# Mutating a helical minibinder against a Robinsoniella HPt domain

The target is an HPt (histidine phosphotransfer) domain-containing protein from Robinsoniella, and the sequence here may be just one domain of it. The site is a mostly helical surface, with a hydrophobic patch bordered by charged and polar side chains.

Target sequence: MEIKNVYEELGQENYSAVKDRFCGNEKLLEKFVKKFLLDPTYEKLEESVSAGDRQGIEINAHTLKGVAGNLGFCSLQSECAELVGCIRLDNNEQIPELFERVKSTYTNIIQVIKKLD

Starting binder, 93 residues: QEEIEEDLKDLKDQYPVIQKQIEKVKDDPEKQKELFKNFKNIIGTLITFAQNYLENPIEEFEKIWKLPPTQEGLNSIEKYLEKMIKKVKKKSQ

The binder's second helix lies across target Phe22, Phe32, Phe36 and Val67, while acidic residues on its first helix pair with target Lys31 and Lys35. Every structure is a model, and every verdict on binding is predicted from a modelled interface, not measured. Each step mutates the incumbent, the best binder so far, and is compared with it.

## Step 1: threonine 45 to asparagine, phenylalanine 49 to glutamate

The variant comes out far behind in the prediction. In the incumbent, binder Thr45 touches target Phe32 and hydrogen-bonds to Asn70, while binder Phe49 nestles among target Phe32, Lys35, Phe36, Asp39 and Val67. The variant cannot be placed reliably. A carboxylate probably suits that largely nonpolar pocket poorly, though either mutation could contribute.

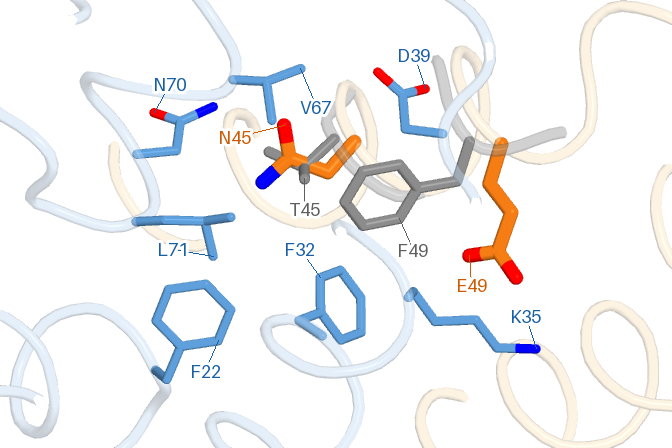
Binder threonine 45 to asparagine and phenylalanine 49 to glutamate, overlaid on the earlier pose near target Phe32, Val67 and Asn70, with old side chains gray, new ones orange and target residues blue. These views use one predicted model apiece and draw its polar contacts as dashes; the text follows the consensus of the predictions, so the two can differ.

## Step 2: phenylalanine 49 to asparagine

This binder is predicted to bind far worse, and again has no dependable pose. Replacing the ring is therefore damaging on its own, even without adding a charge. A small polar amide presumably cannot cover target Phe32, Phe36 and Val67 as phenylalanine does.

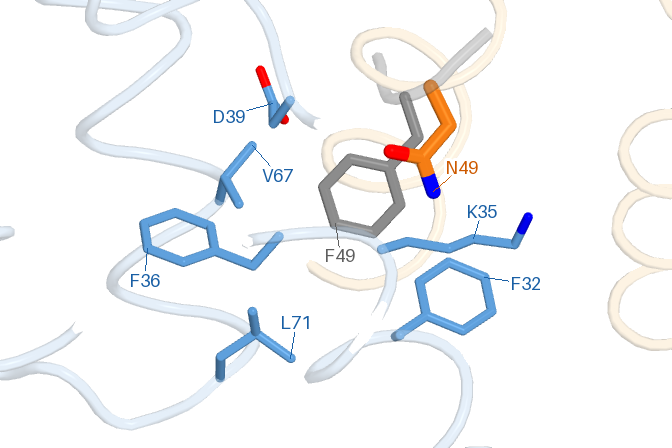
Binder phenylalanine 49 to asparagine, with target Phe32, Phe36 and Val67.

## Step 3: asparagine 38 to tyrosine

The prediction puts tyrosine far behind. Binder Asn38 rests against target Arg21, and the mutant has no trustworthy placement. The larger ring may crowd this spot, but there are no new contacts to confirm it.

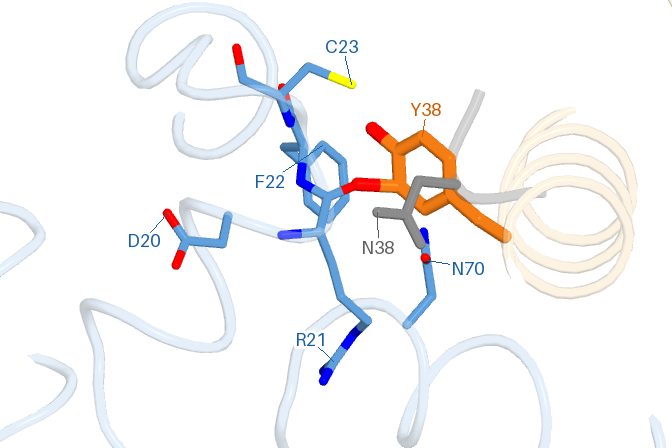
Binder asparagine 38 to tyrosine, near target Asp20, Arg21 and Phe22.

## Step 4: aspartate 10 to glutamine, threonine 45 to valine

Together these come out behind in the prediction, with an uncertain pose. Glutamine lacks the charge that binder Asp10 uses to pair with target Lys31. Valine keeps the shape of binder Thr45 but cannot make its hydrogen bond to target Asn70. Either loss could matter.

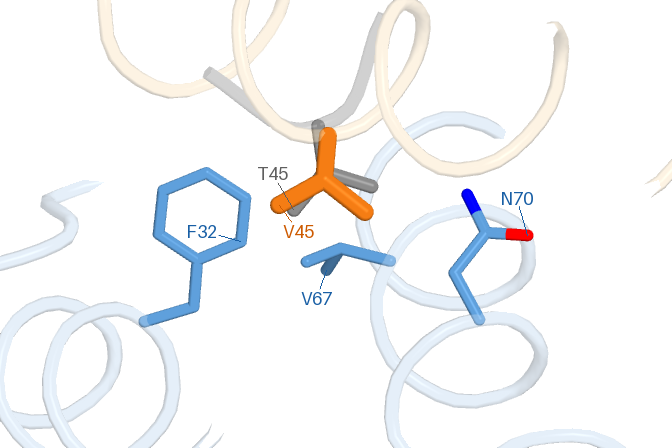
Binder threonine 45 to valine, beside target Phe32, Val67 and Asn70.

## Step 5: threonine 48 to valine

The mutant is predicted to bind better and becomes the incumbent. Binder Val48 lies against target Thr63 and Val67, just as threonine does. With the partners unchanged, the likely benefit is chemical: a methyl group replaces a hydroxyl, which is costly to bury against nonpolar atoms unless it finds a hydrogen bond.

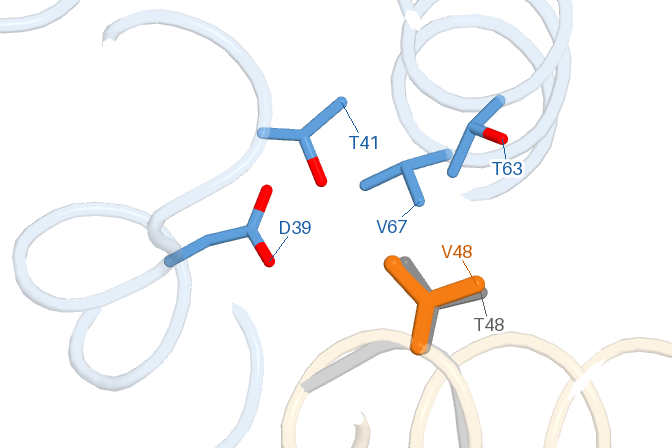
Binder threonine 48 to valine, with target Thr63 and Val67.

## Step 6: glutamate 3 to lysine, valine 48 to aspartate

Predicted binding is much worse, and the model finds no convincing pose. Binder Glu3 forms a salt bridge with target Lys35, which a lysine would tend to repel. Aspartate puts a charge where binder Val48 meets target Thr63 and Val67. Both look unfavorable, and their effects cannot be separated.

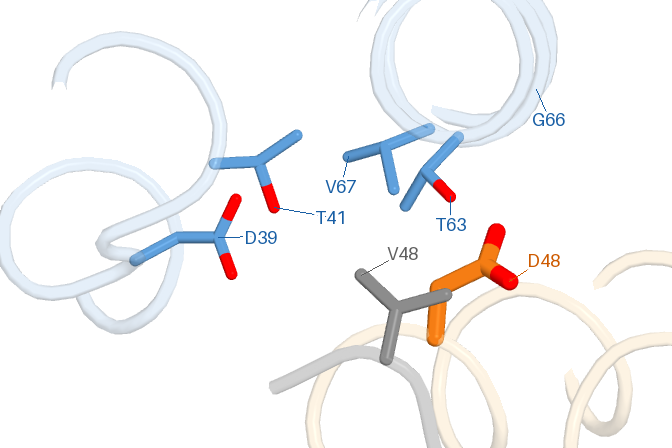
Binder valine 48 to aspartate, near target Thr63, Gly66 and Val67.

## Step 7: asparagine 52 to tryptophan

Tryptophan comes out far behind in the prediction, without a reliable binding position. Binder Asn52 hydrogen-bonds to target Lys44. The indole has no oxygen to accept that bond, and its bulk may be hard to accommodate.

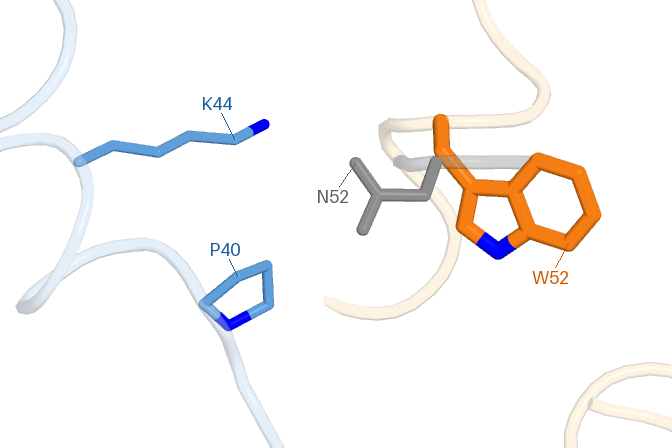
Binder asparagine 52 to tryptophan, with target Pro40 and Lys44.

## Step 8: phenylalanine 49 to leucine

With leucine, the binder is predicted to bind worse. Binder Leu49 still meets target Phe32, Lys35, Phe36 and Asp39, but no longer reaches Val67. New contacts, from binder Leu46 to target Lys35 and binder Gln51 to target Asp39, do not compensate. Leucine preserves a pose where asparagine does not, suggesting that the pocket needs both nonpolar character and the ring's reach.

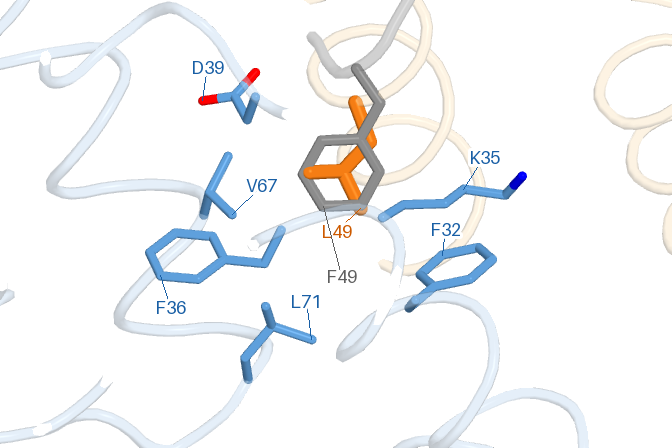
Binder phenylalanine 49 to leucine, among target Phe32, Lys35, Phe36, Asp39 and Val67.

## Step 9: glutamate 3 to aspartate, leucine 11 to phenylalanine, leucine 46 to lysine

This combination lands far behind in the prediction and cannot be positioned with confidence. Aspartate shortens the binder acid that pairs with target Lys35, and phenylalanine adds bulk where binder Leu11 touches target Leu28. Lysine brings a charge to where binder Leu46 meets target Phe32. That last mismatch is a plausible cause, but it is not tested alone.

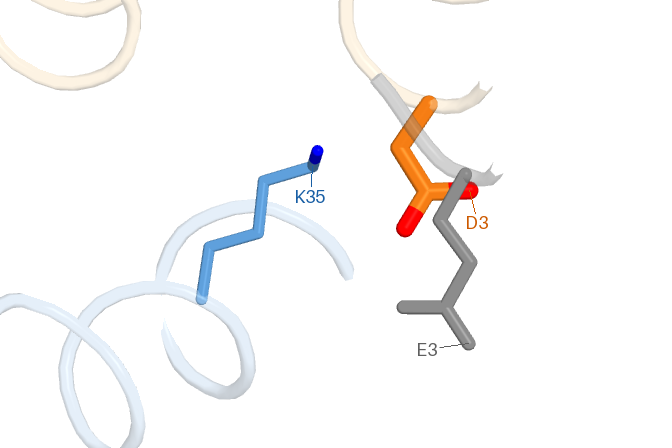
Binder glutamate 3 to aspartate, with target Lys35.

## Step 10: glutamate 3 to glycine, glutamine 14 to asparagine, asparagine 38 to aspartate

The variant is predicted to bind worse. Binder Gly3 only grazes target Lys35, so the salt bridge is gone, and glycine also tends to destabilize helices. Binder Asn14 gains a hydrogen bond to target Asn25, and binder Asp38 keeps the contact with target Arg21. The cost at position 3 may outweigh the rest, although no mutation is isolated.

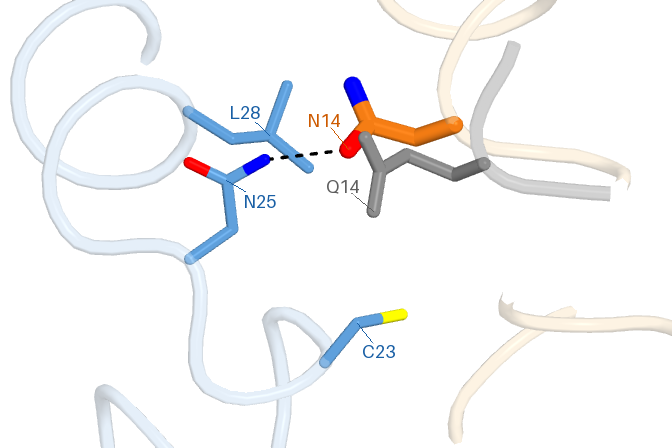
Binder glutamine 14 to asparagine, beside target Cys23, Asn25 and Leu28.

## Step 11: leucine 11 to lysine

Lysine leaves the design far behind in the prediction, with no credible pose. Binder Leu11 makes a nonpolar contact with target Leu28. A charge probably fits badly there, and the nearby target lysines may add repulsion.

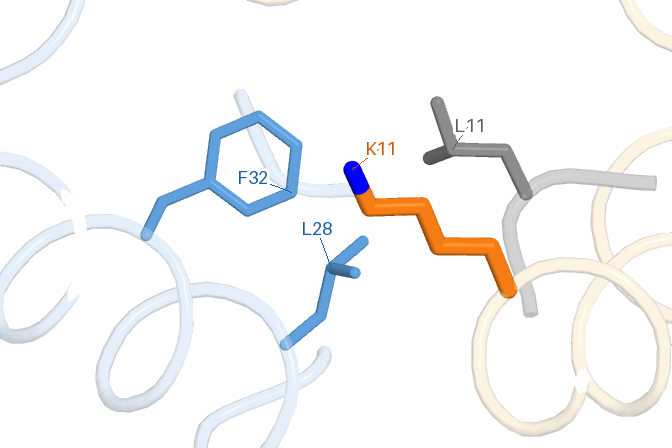
Binder leucine 11 to lysine, overlaid on the earlier pose with target Leu28 and Phe32.

## Step 12: aspartate 7 to phenylalanine, valine 48 to threonine, phenylalanine 49 to tryptophan

These mutations are predicted to make binding far worse. Binder Phe7 touches target Lys31, Phe32 and Lys35 but gives up the salt bridges to the lysines. Binder Thr48, which reverses step 5, only brushes target Thr63 and loses Val67. Binder Trp49 hydrogen-bonds to target Asp39 but leaves Phe36, and binder Gln51 loses target Pro40, Thr41 and Lys44. The larger ring may displace this end of the helix, though the losses are too widespread to blame on one mutation.

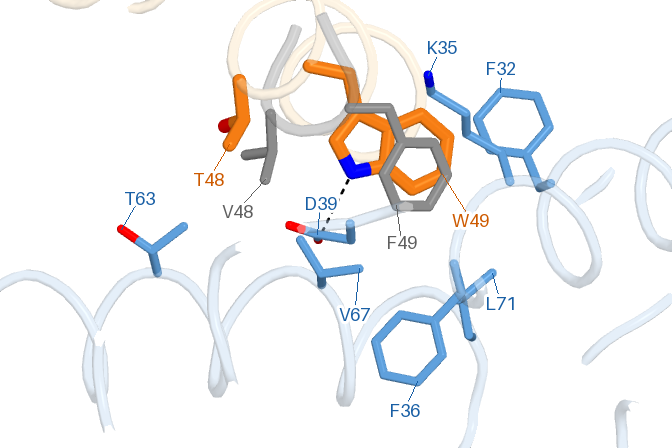
Binder phenylalanine 49 to tryptophan and valine 48 to threonine, with target Phe32, Phe36, Asp39, Thr63 and Val67.

## Step 13: glutamine 21 to arginine, leucine 46 to phenylalanine

The pair comes out ahead in the prediction, and both mutations enter the incumbent. Binder Gln21 hardly reaches target Cys23, whereas the longer, positive Arg21 rests on it, forms a salt bridge with target Asp20 and hydrogen-bonds to that residue's backbone. Binder Gln14 also settles against target Asn25 and Leu28 and bonds to the Phe22 backbone.

Binder Phe46 touches target Phe32 less than leucine does, and binder Asn41 loses a backbone hydrogen bond with target Asn70. The contacts point toward arginine as the source of the gain, without proving it.

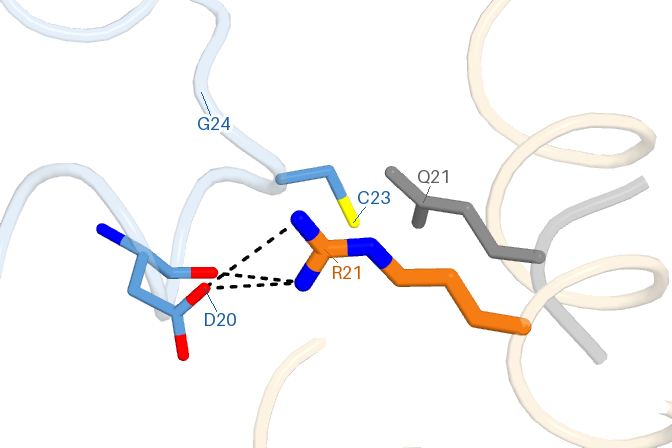
Binder glutamine 21 to arginine, with target Asp20, Cys23 and Gly24.

## Step 14: glutamine 14 to histidine, threonine 70 to asparagine

The variant comes out about level in the prediction, so the incumbent stays. Binder His14 keeps the contacts with target Asn25 and Leu28 but not the bond to the Phe22 backbone. Binder Val17 loses target Cys23, and binder Arg21 loses its bond to the target Asp20 backbone, suggesting that these contacts are individually modest. Binder position 70, in a loop, has no lasting target contact in either form.

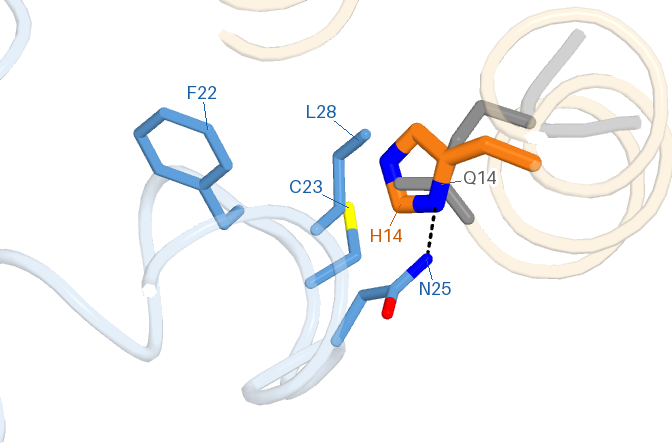
Binder glutamine 14 to histidine, near target Phe22, Cys23, Asn25 and Leu28.

## Step 15: asparagine 38 to aspartate, valine 48 to isoleucine, phenylalanine 61 to alanine

This design is predicted to bind better and takes over as the incumbent with all three mutations. Binder Asp38 adds a salt bridge to its contact with target Arg21, while binder Ile48 offers target Thr63 and Val67 a larger nonpolar surface. Binder Ala61 gives up a glancing contact with target His62, and neighboring binder Glu62 now hydrogen-bonds to that histidine.

Binder Phe46 also settles onto target Phe32 and binder Thr45 onto target Asn70, while binder Gln51 loses its bond to target Thr41. The credit cannot be divided, and Asp38 also appears in the losing variant of step 10, where it makes no salt bridge.

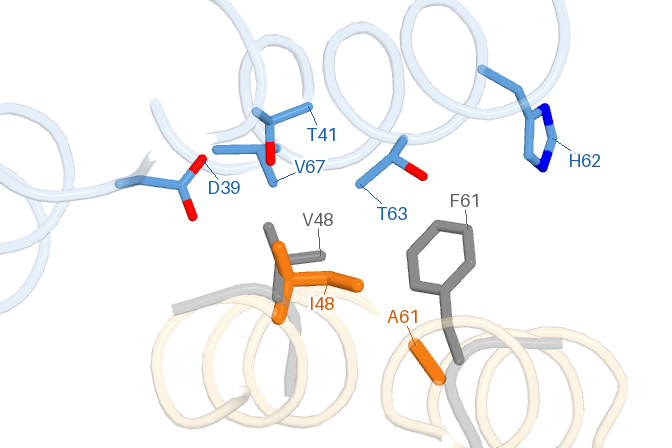
Binder valine 48 to isoleucine and phenylalanine 61 to alanine, with target His62, Thr63 and Val67.

## Step 16: proline 57 to phenylalanine

The mutant falls behind in the prediction. Binder Pro57 has no persistent target contact, and phenylalanine merely skims target Lys44. The contacts do not explain the drop; proline may help shape the binder's third helix.

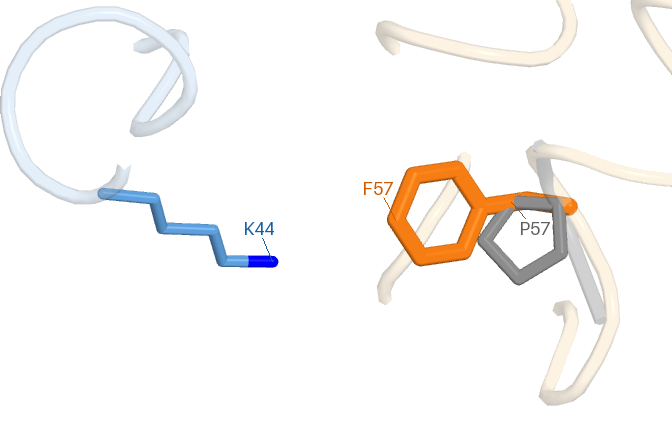
Binder proline 57 to phenylalanine, with target Lys44.

## Step 17: aspartate 38 to proline, phenylalanine 49 to leucine

The prediction has this pair binding far worse. Binder Pro38 loses the salt bridge to target Arg21 and may distort its helix, while binder Leu49 again misses target Val67. Binder Gln14, Val17 and Arg21 also lose contacts around target Asp20, Phe22 and Cys23, and gains at target Lys35 and Thr41 do not make up for it. The drop exceeds that for leucine alone in step 8, hinting that proline adds to the cost, although the incumbent differs.

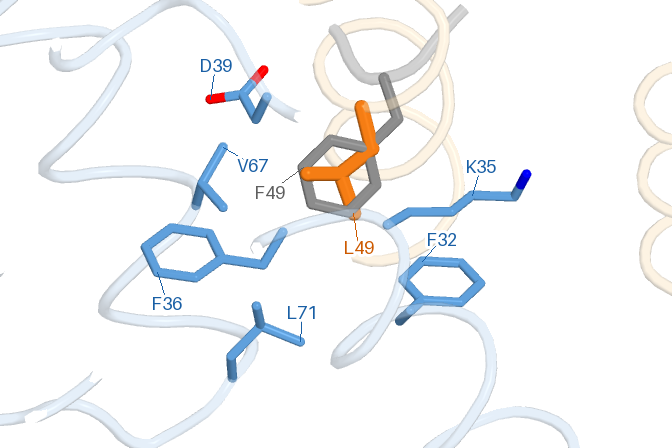
Binder phenylalanine 49 to leucine, with target Phe32, Phe36 and Val67.

## Step 18: glutamine 71 to valine

Valine comes out behind in the prediction. Neither residue at binder position 71 stays in touch with the target, so contacts offer no explanation. Valine's lower helix propensity might affect the binder's fourth helix.

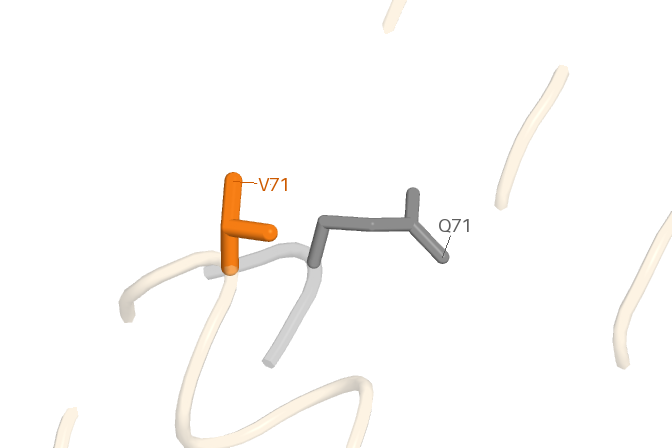
Binder glutamine 71 to valine, with no target residue close enough to draw.

## What the predictions favor

The best design is the incumbent from step 15. It is predicted to bind far better than the start, with a confidently modelled interface, and differs from it at binder Arg21, Asp38, Phe46, Ile48 and Ala61.

Final binder: QEEIEEDLKDLKDQYPVIQKRIEKVKDDPEKQKELFKDFKNIIGTFIIFAQNYLENPIEEAEKIWKLPPTQEGLNSIEKYLEKMIKKVKKKSQ

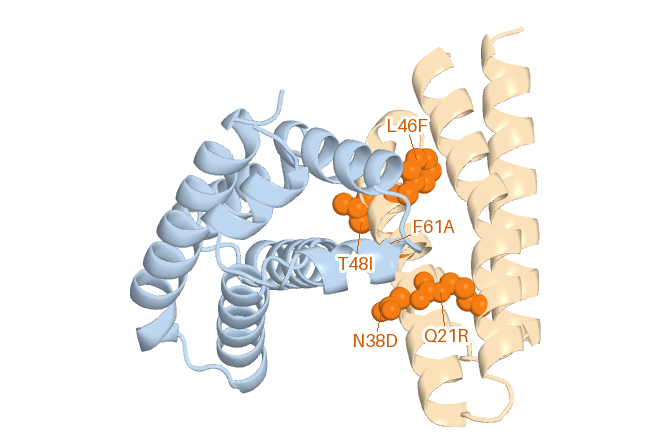
The final complex, with the target pale blue, the binder pale orange and side chains that differ from the start as orange spheres.

The predictions favor a nonpolar center. Binder position 49 does best as phenylalanine, spanning target Phe32, Phe36 and Val67. Position 48 favors valine over threonine against target Thr63 and Val67, and is isoleucine in the best design. Binder Leu11, Ile42 and Phe46 cover the rest of the patch at target Leu28, Phe22 and Phe32, with binder Thr45 bonding to target Asn70 alongside.

Around that center, the favored design matches charges: binder Glu3, Asp7 and Asp10 face target Lys31 and Lys35, binder Asp38 faces target Arg21, and binder Arg21 faces target Asp20. Polar binder Gln14, Gln51 and Glu62 supply hydrogen bonds. Most of these roles are inferred from contacts and combined mutations.

The single mutations argue most clearly against a smaller or polar residue at binder position 49, lysine at 11, bulky aromatics at 38 and 52, phenylalanine at 57 and valine at 71. Less directly, the predictions discourage removing the first helix's acids, putting proline at 38 or placing charges at 46 and 48.